Engineer: What is the target?

Analyst: It is a DUF3263 domain-containing protein from Actinomycetes, possibly just one domain of it.

Engineer: The binder is a nanobody, with both chains numbered sequentially.

Target: MTTQLNEVAREMLEFETRAWPSPHRKERAIRARFSISPVRYYQRLWALIDGVRVEQFDPMVVHRLRRMRDCGSVSRVHASS

Starting nanobody: QVQLVESGGGLVQAGGSLRLSCAASGSDFFIPKMGWYRQAPGKQREVVATSLFAGSTYYADSVKGRFTISRDNDKNTVDLQMNNLKPEDTADYYCRASVIGGSGRIYDYWGQGTQVTVSS

Where does it sit?

Analyst: Its loops cover a largely helical surface around target Y42, Q43, W46, D50 and R69, and CDR3 also runs along the target's tail. All structures and binding outcomes here are computed predictions, not measurements.

Engineer: With this design as the baseline, what does S103Y/G104Y in CDR3 do?

Analyst: S103 makes a backbone hydrogen bond with target E27, and G104 grazes target Y42 and M68. The variant is expected to be a weaker binder. It has no reliable pose, perhaps because two rings overcrowd this stretch.

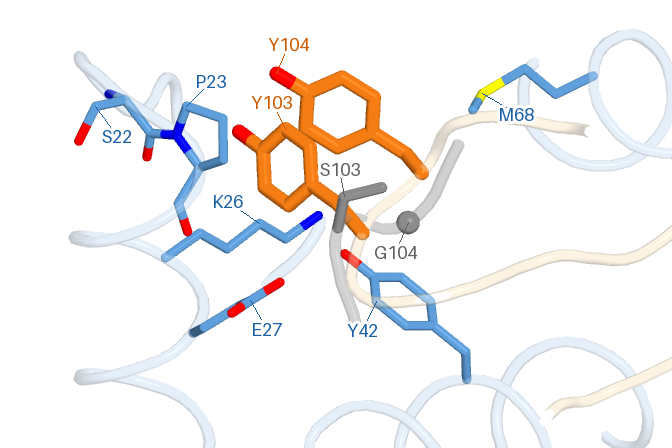
S103Y/G104Y near target E27, Y42 and M68, with old side chains gray, new ones orange and target residues blue. Dashes in these pictures mark polar contacts in a single prediction; a bond that most other predictions lack is treated as absent in the text.

Engineer: What about G102V/Y107D, also in CDR3?

Analyst: G102 brushes target E27, P38, V39 and Y42, while Y107 rests on target V74. Predicted binding is about the same, so the baseline stays. Valine keeps the glancing contacts, aspartate finds no steady partner, and the pose shifts, losing hydrogen bonds to target E27 and V74. Those contacts may be dispensable.

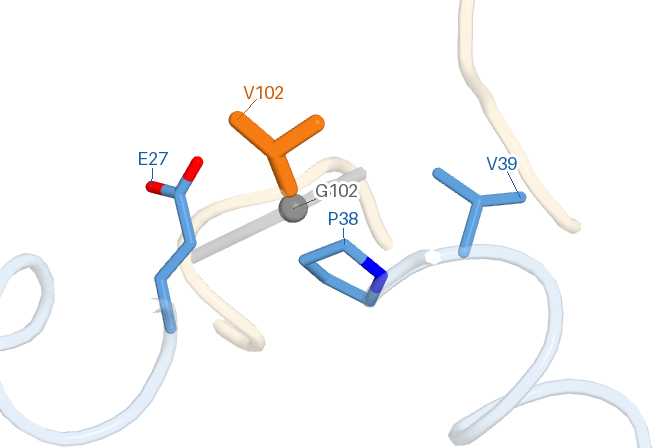
G102V beside target E27, P38 and V39.

Engineer: And G102I/I106Q?

Analyst: G102 has only those light contacts, but I106 in CDR3 packs against target W46. This pair is expected to make a weaker binder, with no dependable placement. A polar amide may suit that greasy surface poorly, though the isoleucine could also be responsible.

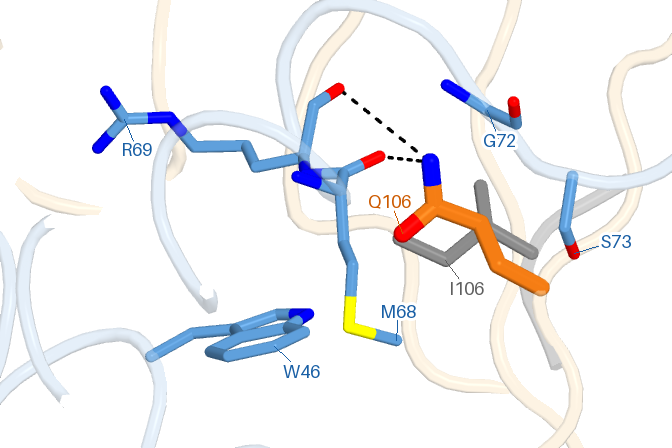
I106Q near target W46, M68 and R69.

Engineer: How does F30W/I100P fare?

Analyst: F30 in CDR1 lies against target Y42, Q43 and W46, and I100 in CDR3 against Y42. A weaker binder is expected, and the complex is uncertain. Tryptophan may be too bulky, or proline may distort CDR3.

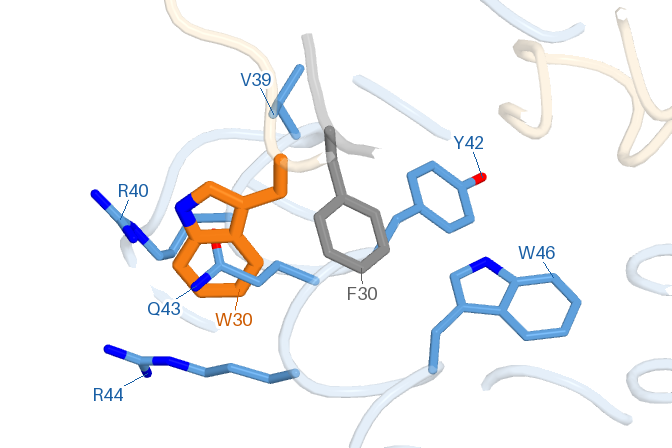
F30W laid onto the baseline pose, near target Y42, Q43 and W46.

Engineer: What happens with F30M/I106L?

Analyst: Both original side chains touch target W46, with F30 also covering Y42 and Q43. The variant is expected to be a much stronger binder and becomes the baseline. M30 keeps all three partners, while L106 packs on target M68 instead. Nanobody K33 now meets target R69, and nanobody F53 gains packing on A47 and a backbone hydrogen bond with D50. Nanobody D108 loses its backbone bond to V74. The reshaped hydrophobic pair may let the loops seat better, but neither mutation can be credited alone.

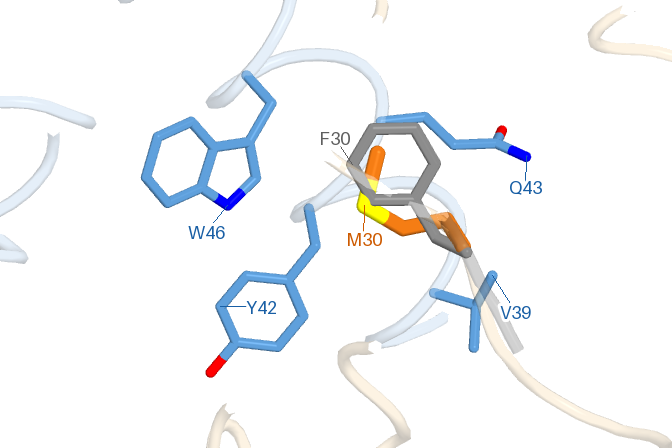
F30M against target V39, Y42, Q43 and W46.

Engineer: What does D28S/G102S do from there?

Analyst: D28 in CDR1 just reaches target V39, and G102 skims the same area. The variant is expected to be a far weaker binder, without a credible pose. Such light contacts do not explain the drop.

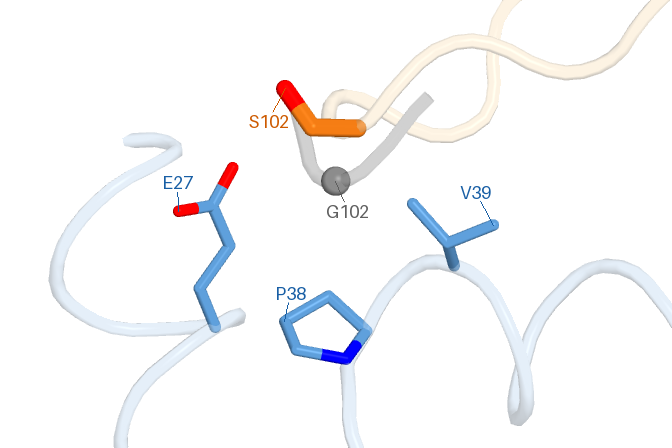
G102S near target E27, P38 and V39.

Engineer: And Y58H/I100M?

Analyst: Y58 in CDR2 has no steady target contact, and I100 packs on target Y42. A stronger binder is expected, and both mutations join the baseline. H58 still has no steady partner, but M100 spans target Y42 and W46, and nanobody M30 gains V39. Flexible methionine plausibly fits the two rings better than branched isoleucine, although a contribution from H58 cannot be excluded.

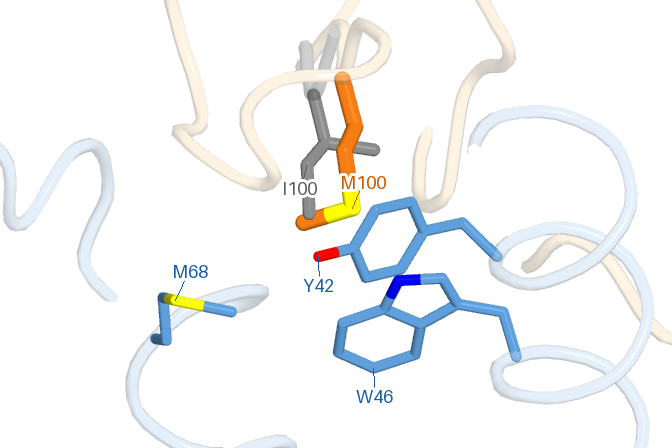
I100M beside target Y42, W46 and M68.

Engineer: What about F29L/S103W?

Analyst: F29 in CDR1 grazes target V39, and S103 has its hydrogen bond with target E27. This is expected to be a much weaker binder, with no trustworthy pose. As with tyrosine, a ring at 103 may not fit, or F29 may help shape CDR1.

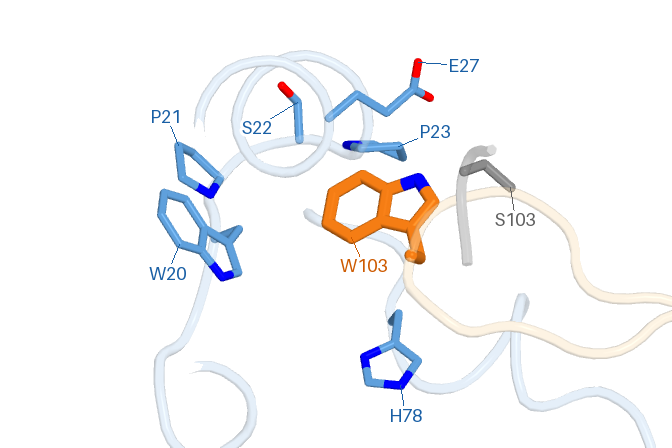
S103W laid onto the baseline pose, near target P23 and E27.

Engineer: How does K33V/D108F compare?

Analyst: K33 in CDR1 packs along target R69 and forms a salt bridge with D70, while D108 in CDR3 has no steady partner. The prediction is a far weaker binder that cannot be placed reliably. Valine lacks lysine's reach and charge, a likely cause, though the phenylalanine is not tested separately.

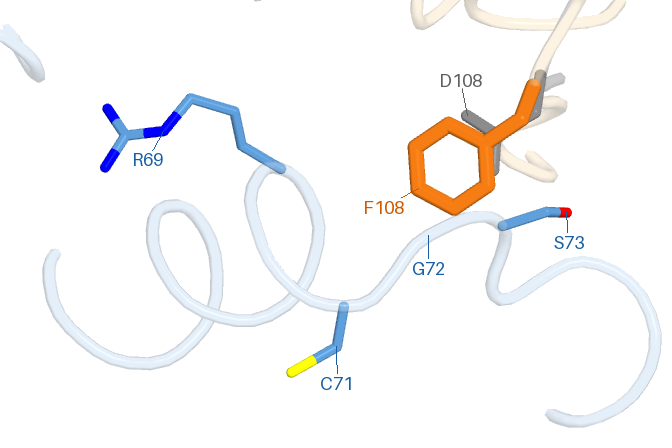
D108F laid onto the baseline pose, near target R69, C71 and G72.

Engineer: And L52M/S103G?

Analyst: L52 in CDR2 sits against target D50 and R69, and S103 bonds with target E27. Expected binding is much weaker, and no clear pose emerges. Leucine's shape may matter here, or glycine may loosen CDR3 too much.

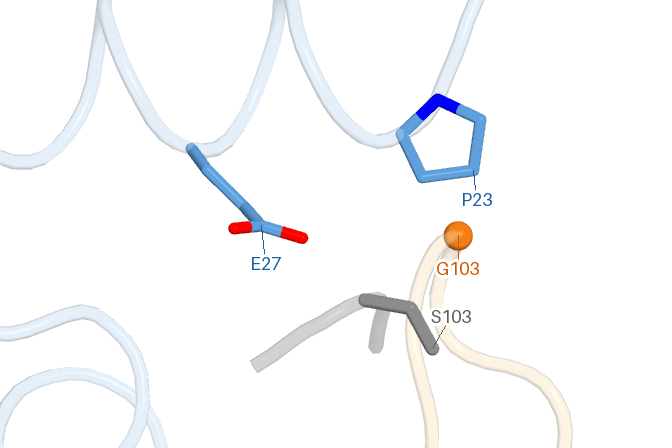
S103G laid onto the baseline pose, near target P23 and E27.

Engineer: What does M100I/L106D do?

Analyst: M100 covers target Y42 and W46, and L106 touches target M68 and S73. The variant is expected to be a far weaker binder, and its placement is unresolved. Isoleucine at 100 is tolerated in earlier baselines, so I suspect mainly the charge placed beside M68.

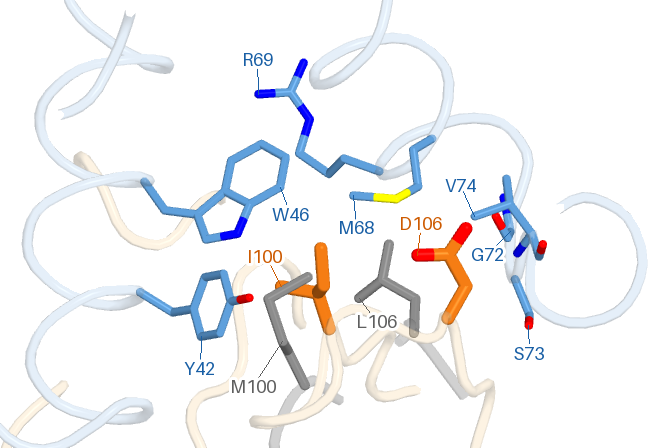
M100I/L106D laid onto the baseline pose, near target Y42, W46, M68 and S73.

Engineer: What about P32G/G102N?

Analyst: P32 in CDR1 packs on target W46 and R69, while G102 lightly touches the area around target P38. A much weaker binder is expected. N102 packs on P38 and hydrogen-bonds to the V39 backbone, but G32 hardly reaches W46. Despite some new packing elsewhere, nanobody K33 loses its packing on R69, and D28 and M30 lose V39. Proline's ring and rigidity may be what organizes CDR1.

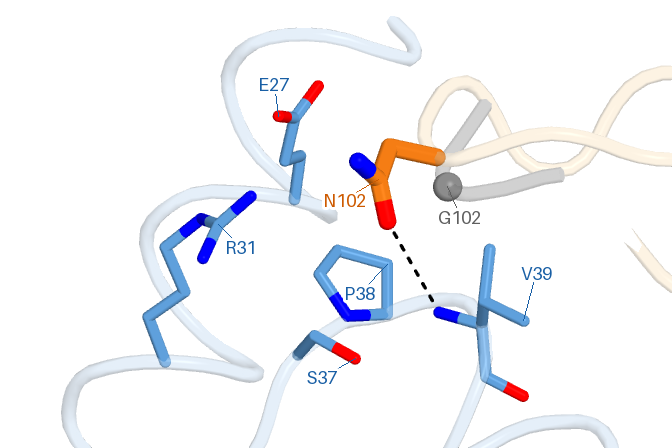
G102N beside target E27, P38 and V39.

Engineer: And P32Y/G104F?

Analyst: P32 bridges target W46 and R69, and G104 brushes target Y42. This variant is expected to be a far weaker binder, with no convincing pose. Either ring could crowd a spot suited to a compact residue.

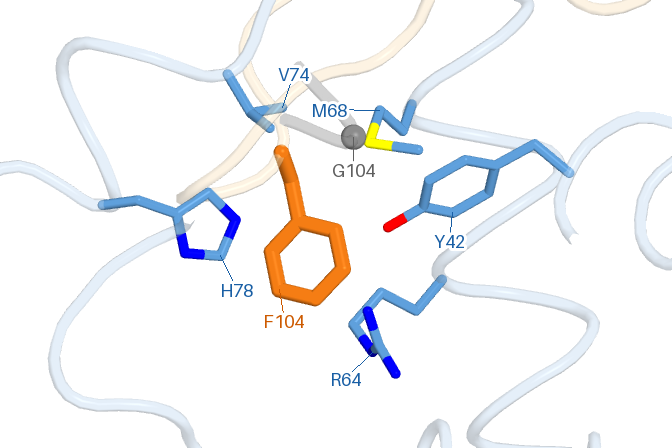
G104F laid onto the baseline pose, near target Y42 and M68.

Engineer: How does M30F/L106R fare?

Analyst: M30 contacts target V39, Y42, Q43 and W46, and L106 contacts target M68 and S73. Predicted binding falls sharply, and the pose is uncertain. The starting design accommodates F30, so arginine is the likelier problem, putting positive charge by hydrophobic M68 and near target R69.

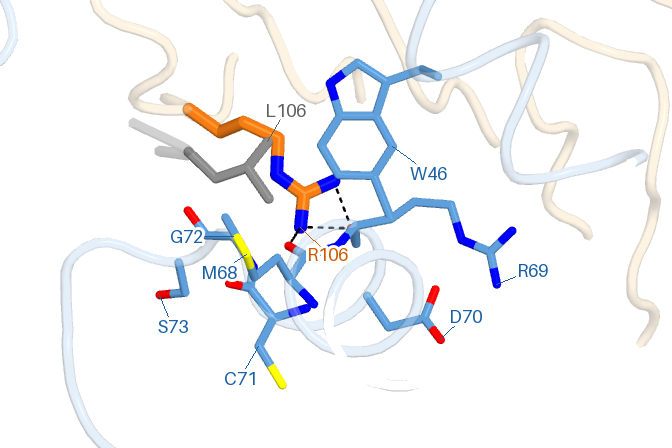
L106R near target W46, M68, R69 and S73.

Engineer: What happens with G101F/D108L in CDR3?

Analyst: G101 skims target V39 and Y42, and D108 has no steady contact. The variant is expected to be a stronger binder, making it the new baseline. F101 only grazes Y42, but L108 packs on target G72, and nanobody S98 gains a hydrogen bond to the R69 backbone. The D28 contact with target V39 and the S103 bond with target E27 disappear. Trading an unpaired charge for nonpolar packing may help, though F101 could also reshape the loop.

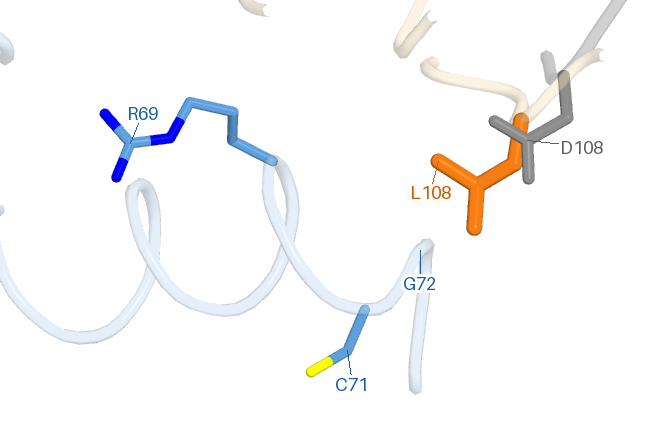
D108L beside target R69, C71 and G72.

Engineer: And G102A/L106P?

Analyst: G102 glances off target E27, P38, V39 and Y42, and L106 packs on target M68. A weaker binder is expected. A102 packs on P38, while P106 keeps M68, adds G72 and makes a backbone hydrogen bond with S73. These added contacts do not explain the decline, which might reflect loop strain.

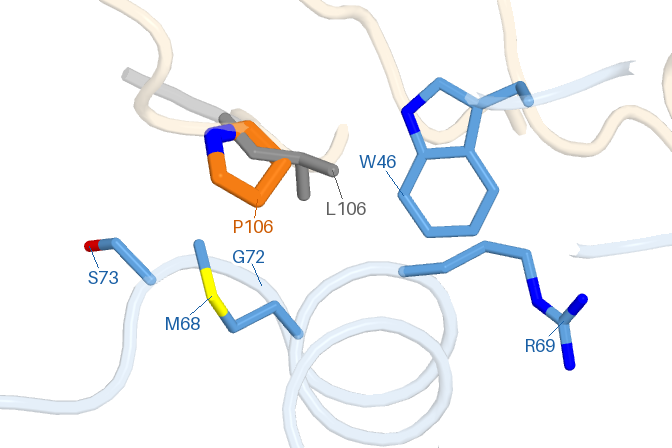
L106P near target M68, G72 and S73.

Engineer: Which design is best overall?

Analyst: The one carrying F30M/Y58H/I100M/G101F/I106L/D108L. It is expected to be a much stronger binder than the start, and its modelled interface is confident.

Final nanobody: QVQLVESGGGLVQAGGSLRLSCAASGSDFMIPKMGWYRQAPGKQREVVATSLFAGSTHYADSVKGRFTISRDNDKNTVDLQMNNLKPEDTADYYCRASVMFGSGRLYLYWGQGTQVTVSS

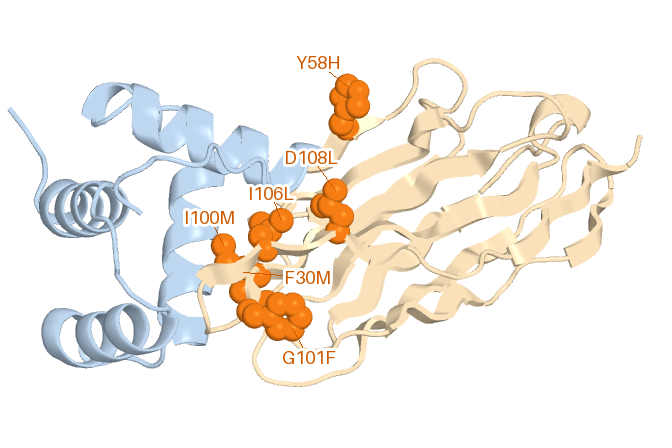
The final complex, with the target pale blue, the nanobody pale orange and changed side chains as orange spheres.

Engineer: What does this target want from a binder?

Analyst: The predictions favor flexible hydrophobic side chains over target Y42 and W46, supplied by nanobody M30 and M100, with compact P32 against W46 and R69. They favor leucines at 106 and 108 against target M68 and G72, and lysine at 33 pairing with target D70. Nanobody L52, F53 and A54 cover the area around target D50, with backbone hydrogen bonds from the latter two, and S98 bonds to the R69 backbone.

Since mutations come in pairs, individual warnings are tentative. The predictions disfavor polar, charged or proline residues at 106, rings at 103 and 104, and replacing P32, K33 or L52. Glycine is the safest choice at 102, where only the valine variant holds level. Extra contacts alone do not ensure stronger predicted binding.